The target is a RING-type E3 ubiquitin transferase from Caenorhabditis japonica, possibly a single domain of it, with the sequence: NALKRARHQKYEDEESRRIVQDVEFHTYLESLIEKDRSENADNPEALQKIDMAKKRLAELTAVTQEKRQNREIPEMLCGKITLELMKEPVIVPSGITYDREEIVQHLRRIGHFDPVTRKPLTENEIIPNYALKEVIEKFLDDNPWAKYEPGSMD

The starting design is a 93-residue minibinder with the sequence: PSEEERKRIVEEIKKLLEEAFPGYEVYVEYSPKGYAVLSTEINGLPVRVYAYYGEDEDDDGPMAFYIVYDEKLSKENRKKVKKVRRKIKRLLQ

Predicted structure:
């Protein structure tokens, strides 16, 4: 957990730096756009290009902001016990998918039954869910921020 | 934790479930294996809290817990489960 927290902190520090750099760059570009506009006040073709550039910059900023606000892990990729992204999804006879470590800990600590259905369950009935593991791996490729989520920092 | 303290904590968890799901009974079972299960059924769909107070290498705070639910539970009720989970986490700090 200490290593995972350190990696998460490094990612957040780098993300904060990237945010600051983006804001400084955006501010710089806005200042250049305003300077260019004032220098070309009497040139309609130049003003049109400048306004298009301003519109494009606003569009890029909006896309970046939307991506940052939509940081959610789909429930279907989360284990039923901790409700966190699964590392090794496994399916049990009830059809429910759990994270391997979490369901094994339940079976060893609590008892040999499915925690949702209460039907009998033993460790040898747990089968890897390779299709879901591929989905999770692709999700992590597309959403790097999810790799560094601290488990229960709250 | 002491037997008295574990009972107090289980009663607090029971209250949290009752507050989240008014009108549904919450059943409590104590196991000689060192855990308690609090269960309710929302229109036949189980929601269960397992509260473990035995020893654990990875989790050796006074109690560990987890909450599970039937995946057919409505989106609104799944949000309530997540809220209960957060409240239990604060309770067990």
């Amino acid at each position: 957990n200490a290593l995972k927290r350190a990696r998460h902190q490094k990612y957040e520090d780098e993300e904060s730096r990237r945010i600051v750099q983006d804001v400084e760059f955006h501010t710089y570009l806005e200042s250049l756009i305003e300077k260019d506009r004032s220098e070309n006040a009497d040139n309609p073709e130049a003003l049109q290009k400048i306004d298009m550039a301003k519109k494009r910059l606003a569009e890029l900023t909006a896309v970046t902001q939307e991506k940052r606000q939509n940081r959610e892990i789909p429930e279907m990729l989360c284990g039923k016990i901790t409700l966190e992204l699964m590392k090794e999804p496994v399916i049990v006879p009830s059809g429910i998918t759990y994270d391997r470590e979490e369901i094994v800990q339940h079976l060893r600590r609590i008892g040999h039954f499915d925690p949702v259905t209460r039907k009998p369950l033993t460790e040898n009935e747990i089968i890897p869910n390779y299709a879901l593991k591929e989905v999770i791996e692709k999700f992590l490729d597309d959403n790097p921020w999810a790799k560094y989520e601290p488990g229960s920092m709250d | 934790p002491s037997e008295e303290e574990r009972k107090r904590i289980v009663e607090e968890i029971k209250k949290l479930l009752e507050e989240a799901f008014p009108g549904y009974e919450v059943y409590v079972e104590y196991s000689p294996k060192g855990y308690a299960v609090l269960s309710t059924e929302i229109n036949g769909l189980p929601v269960r809290v397992y509260a473990y107070y035995g020893e654990d290498e990875d989790d050796d705070g006074p109690m560990a817990f987890y909450i599970v639910y039937d995946e057919k539970l409505s989106k609104e009720n799944r949000k309530k489960v997540k809220k209960v989970r957060r409240k239990i986490k604060r309770l067990l700090q």

The site on the target is made mostly of loops, K80 to L83 and G111 to R118, together with the helical residues E75, H106, R109 and I110. It combines nonpolar side chains (I81, I110, F113, P115 and V116) with charged ones and exposed backbone groups. The binder meets it with a beta sheet, whose Y35, R48, Y50, Y52, Y66 and V68 lie against the target. Salt bridges join binder E29 to target R118, binder E71 to target K80, and binder R78 and K82 to target E75.

All structures here are computed, so every effect on binding is a prediction rather than a measurement. Each design is built from, and compared with, the best one so far, called the parent. Substitutions always refer to the binder.

## Design 1

Engineered into the parent, K33M+Y50V+E71R is predicted to loosen binding severely. No reliable complex emerges, so only the parent's contacts can be read. There, Y50 on strand 3 rests against the target's H106, I110, F113 and P115 and hydrogen-bonds to the P115 backbone. Valine has neither the reach nor the hydroxyl to do the same. In the binder's loops, E71R replaces the salt-bridge partner of target K80 with a like charge, and K33M alters a residue that only grazes target I110. The first two are plausible causes, but the three effects cannot be separated.

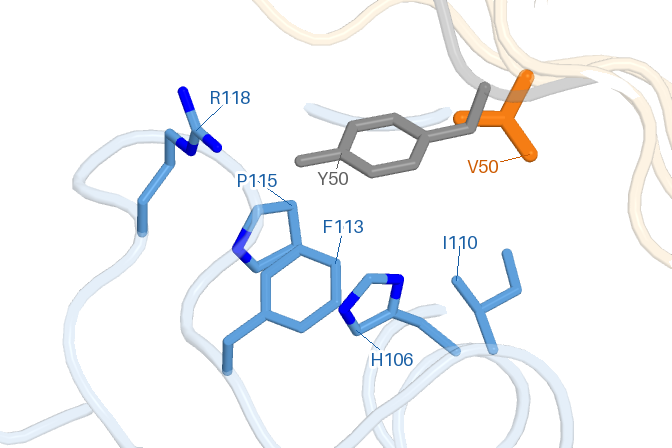
Y50V beside target H106, I110, F113, P115 and R118, with the old side chain gray, the new one orange and target residues blue. Dashes in these pictures mark polar contacts in a single prediction; the text counts only contacts that most of the models share.

## Design 2

For R48E+D59N+E71I, the computed verdict is a large loss, with no dependable binding mode. In the parent, R48 on strand 3 hydrogen-bonds to the backbone of target V116 and lies against target R118. Glutamate would complement R118 in charge, but it cannot donate a hydrogen bond to a backbone carbonyl. E71I removes the salt bridge to target K80, while loop residue D59 has no lasting target contact to lose. Which change matters most is unresolved.

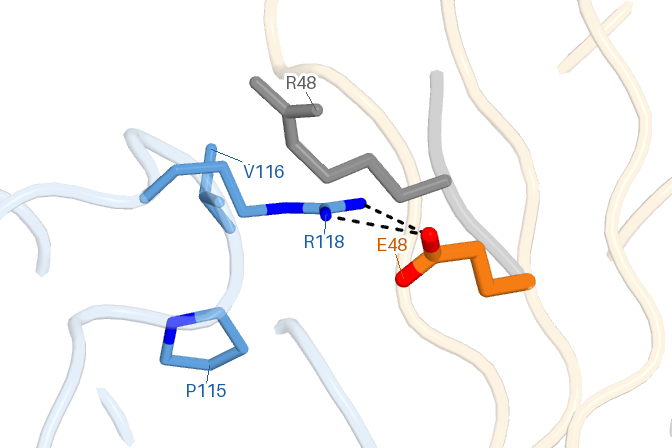
R48E with target P115, V116 and R118.

## Design 3

The K89Q form of the binder is predicted to grip the target about as tightly as the parent. K89, on helix 2, only brushes the target's C-terminal S152 and D154, and glutamine makes no persistent contact. This peripheral charge appears to contribute little, and the substitution is not kept.

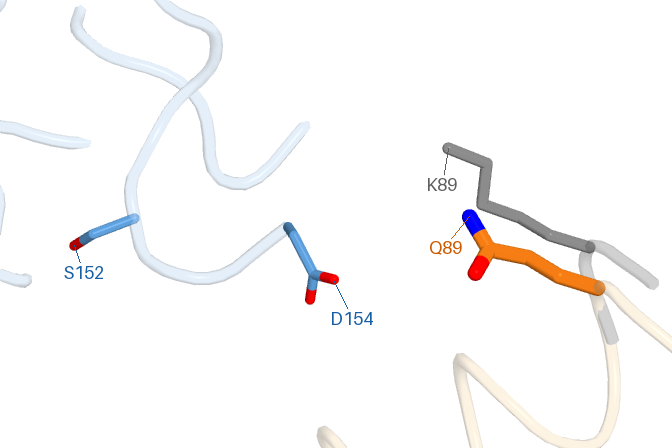
K89Q with target S152 and D154.

## Design 4

R48N improves predicted binding. The arginine hydrogen-bonds to the backbone of target V116, but also holds a positive charge close to target R118. Asparagine is short and neutral, and its amide bonds to the backbone of both P115 and V116. Binder Y35 also gains a hydrogen bond to the backbone of target I110. The benefit probably comes from removing repulsion while fitting the target's loop more closely. This design becomes the parent.

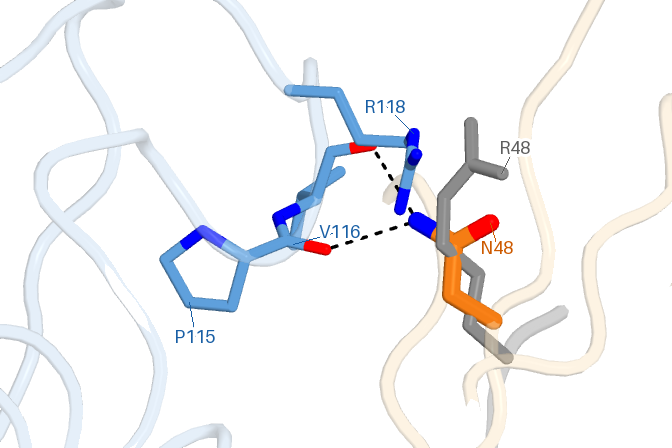
R48N with target P115, V116 and R118.

## Design 5

Y66W+V68Y+E71W is predicted to be strongly unfavorable for binding. On strand 4, Y66 lies against target I81 and H106 and hydrogen-bonds to H106; tryptophan keeps I81 and reaches I110 but gives up H106. V68 nestles among target I81, P115 and V116, whereas the larger tyrosine meets K80, Y98 and P115. W71 loses even the glancing contact that E71 makes with target K80 in this parent.

Elsewhere, binder R78 settles against target E75, but binder K33 and Y35 both lose hydrogen bonds to the target's I110 backbone. The added bulk seems to disturb the seating of the sheet, though no one substitution can be blamed.

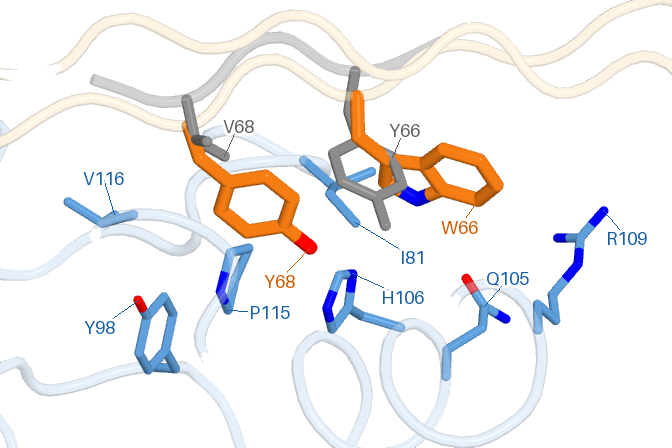
V68Y and Y66W with target residues including I81, Y98, H106, P115 and V116.

## Design 6

The predicted change in binding for A64E is essentially none. A64, on strand 4, makes no regular target contact, and glutamate forms a salt bridge with target R109. Binder Y52 comes to rest on target I110, while binder Y35 loses its hydrogen bond to that residue's backbone. These changes may offset one another, and a salt bridge often yields little once the cost of shedding water is paid. The parent is retained.

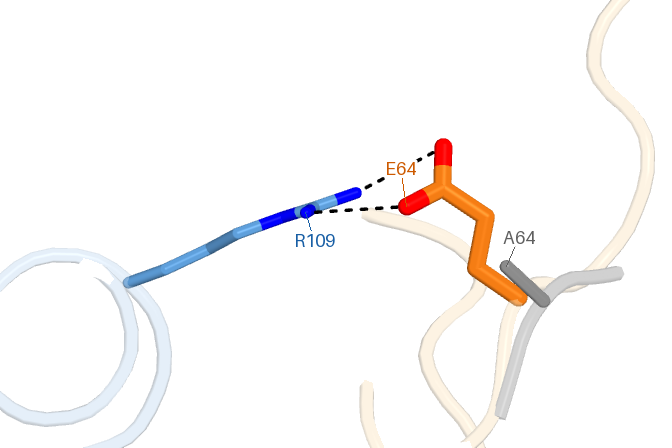
A64E with target R109.

## Design 7

Introduced into the parent, I67W+D70E+R78Q is predicted to loosen binding sharply, leaving no credible model of the complex. All three original residues touch the target only lightly in the parent: I67 on strand 4 at K80 and I81, loop residue D70 at V116, and R78 on helix 2 at E75. Such slight contacts do not explain so large a loss. One possibility is that tryptophan is too bulky at position 67, but this design does not isolate it.

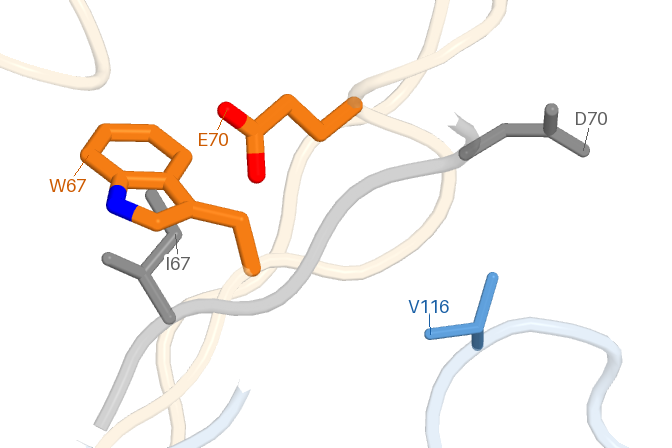
I67W and D70E with target V116.

## Design 8

The computed verdict on I67D is a large loss, and the binder finds no well-defined position on the target. The isoleucine's marginal contacts with target K80 and I81 are unlikely to account for this. Side chains alternate faces along a strand, and binder Y66 and V68 both face the target, so I67 probably points into the binder's own core. A charge buried there could destabilize the strand that presents those two neighbors.

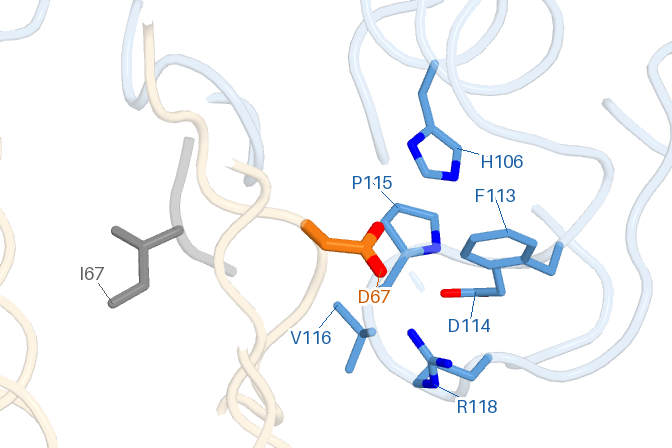
I67D, laid onto the parent's pose, with target H106, F113, D114, P115, V116 and R118.

## Design 9

The Y50E form is expected to grip the target far less tightly, and it yields no trustworthy complex. This single substitution removes the ring that spans target H106, I110, F113 and P115, along with the hydroxyl bonded to the P115 backbone. It also brings a carboxylate to a largely nonpolar patch. The result suggests that this patch needs a broad, uncharged partner.

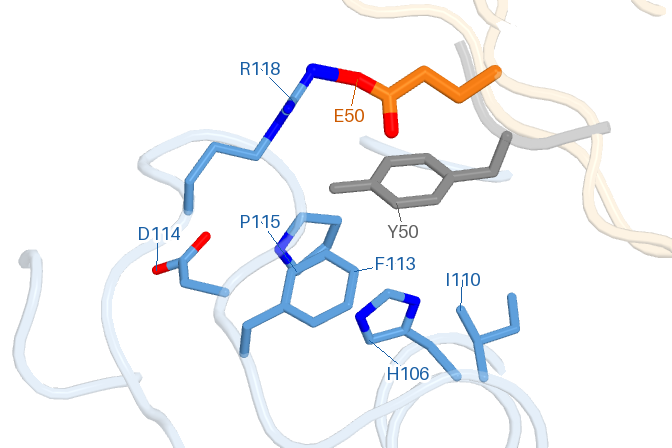
Y50E with target H106, I110, F113, D114, P115 and R118.

## Design 10

Y66W+Y69H+E71K greatly weakens predicted binding, and no convincing complex is obtained. Two of the substitutions alter hydrogen-bonding tyrosines on strand 4: Y66 bonds to target H106 and rests on target I81, and Y69 bonds to target E75. E71K places a positive charge near target K80. Both designs containing Y66W fare badly, which casts suspicion on it, but each carries other substitutions.

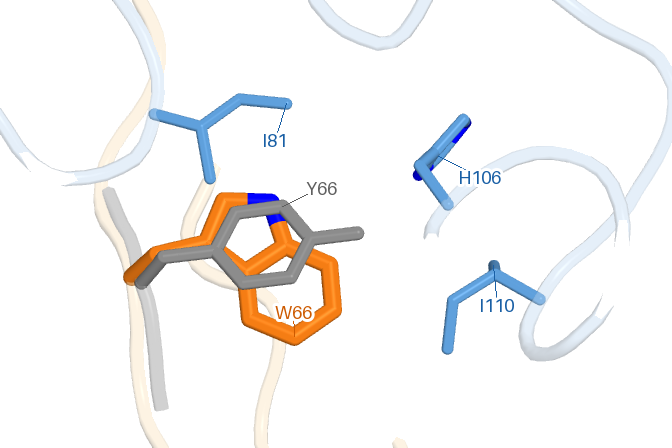
Y66W, laid onto the parent's pose, with target I81, H106 and I110.

## Design 11

Y53Q+E57G+E71P is predicted to be favorable for binding. Position 53 on strand 3 and position 57 in a loop make no sustained target contact before or after. E71 only skims target K80, whereas proline sits against both K80 and I96 of the target. Binder Y52 also gains contact with target I110.

Proline offers a compact nonpolar surface and may stiffen the loop after strand 4. It is the likeliest contributor, although indirect effects of the other two cannot be excluded. All three substitutions pass into the new parent.

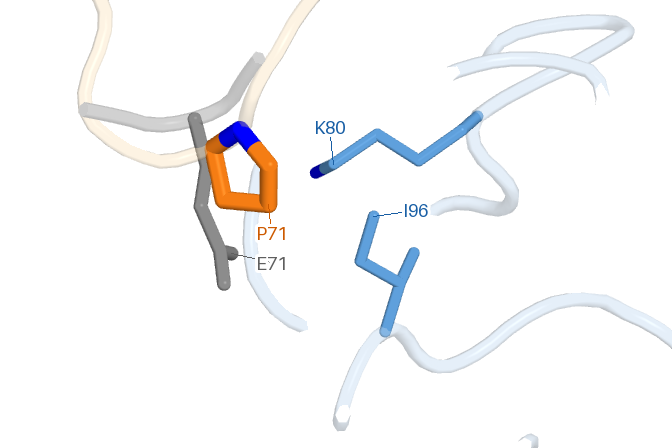
E71P with target K80 and I96.

## Design 12

For V37I+Y50F+Y52F, the computed change in binding is negligible. F50 loses the hydrogen bond to the target's P115 backbone but still covers H106, I110, F113 and P115. Likewise, F52 loses a hydrogen bond to target R109 but stays against R109 and I110. On strand 2, V37 hardly reaches target R118, while isoleucine contacts both R118 and F113.

The rings at binder positions 50 and 52 appear to matter more than their hydroxyls, though the added contact from I37 could mask a small cost. The parent is unchanged.

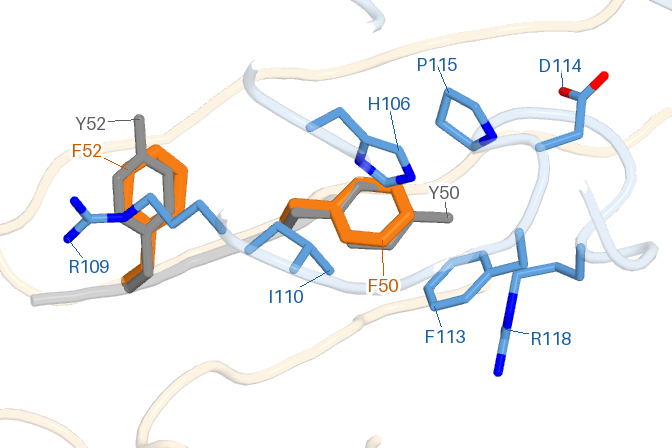
Y50F and Y52F with target residues including H106, R109, I110, F113 and P115.

## Design 13

Built into the parent, V37I+G61S+K83E roughly preserves predicted binding. I37 again lies more fully against target R118 than valine does. Binder positions 61, in a loop, and 83, on helix 2, have no stable target contact in either form. The extra methyl group at position 37 thus brings no evident gain in either combination, and none of these substitutions is kept.

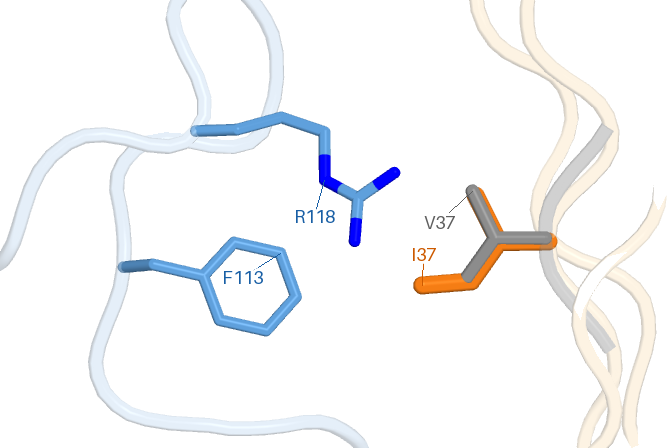
V37I with target F113 and R118.

## Design 14

For S39A+Y50T+K82R, the computed verdict is a clear loss. Of the tyrosine's contacts with target H106, I110, F113 and P115, T50 retains only a faint touch on I110, and the backbone hydrogen bond disappears. On strand 2, A39 lies closer against target R118 than serine does, and on helix 2, R82 maintains the salt bridge to target E75.

The surrounding contacts also shift. Binder Y35 gains target F113 and binder V68 gains target K80, while binder Y52 leaves target R109 and binder P71 leaves K80. Loss of the ring at position 50 is the most plausible cause, consistent with the valine and glutamate designs. The parent is retained.

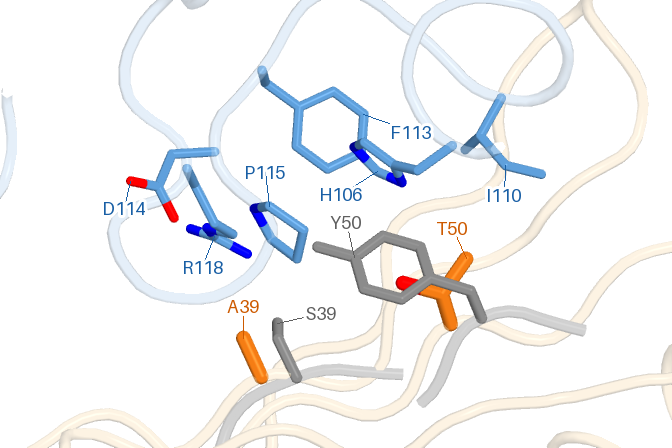
Y50T and S39A with target residues including H106, I110, F113, P115 and R118.

## Design 15

The I67L form is predicted to hold the target about as tightly as the parent. Leucine makes the same slight contacts with target K80 and I81, although binder P71 slips away from K80. Tolerance of a similarly sized hydrocarbon, where aspartate is not tolerated, supports a structural role for position 67. The substitution is not adopted.

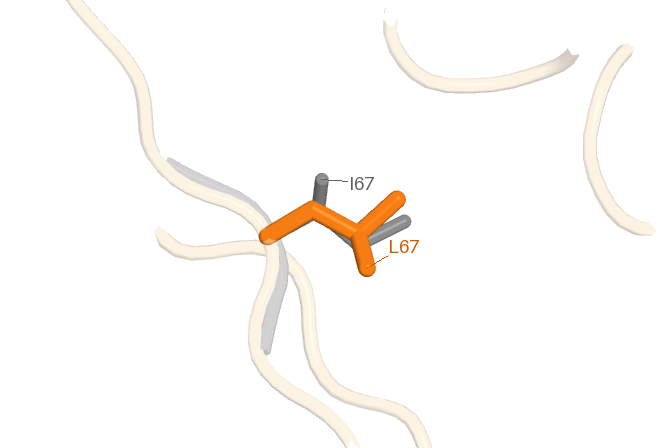
I67L, with no target residue close enough to be drawn.

## What the target asks of a binder

The best design overall is design 11, which carries R48N+Y53Q+E57G+E71P. It is predicted to bind better than the starting design, and its interface is modelled with confidence.

Its sequence is: PSEEERKRIVEEIKKLLEEAFPGYEVYVEYSPKGYAVLSTEINGLPVNVYAYQGEDGDDDGPMAFYIVYDPKLSKENRKKVKKVRRKIKRLLQ

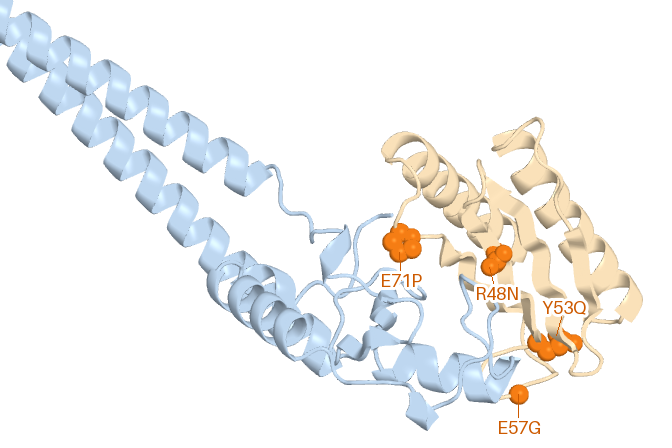
The whole final complex, with the target pale blue, the binder pale orange and the side chains that differ from the start as orange spheres.

The predictions favor an aromatic ring at binder position 50, covering target H106, I110, F113 and P115, with binder Y35 and Y52 flanking target I110. Phenylalanine appears acceptable at 50 and 52. At position 48 they favor a small, neutral hydrogen-bond donor, asparagine, facing the backbone of target P115 and V116.

On strand 4, the favored arrangement keeps Y66 against target I81 and H106, a compact V68 among target I81, P115 and V116, and isoleucine or leucine at 67. Proline at 71, against target K80 and I96, belongs to the best combination, though it is never tested alone. Salt bridges from binder E29 to target R118, and from binder R78 and K82 to target E75, remain at the margins, but a further one to target R109 brings no predicted gain.

The predictions argue against a small or charged residue at binder position 50, an arginine at 48 beside target R118, and aspartate at 67. On the weaker evidence of combined substitutions, they also disfavor added bulk at 66 to 68 and a positive charge at 71 near target K80.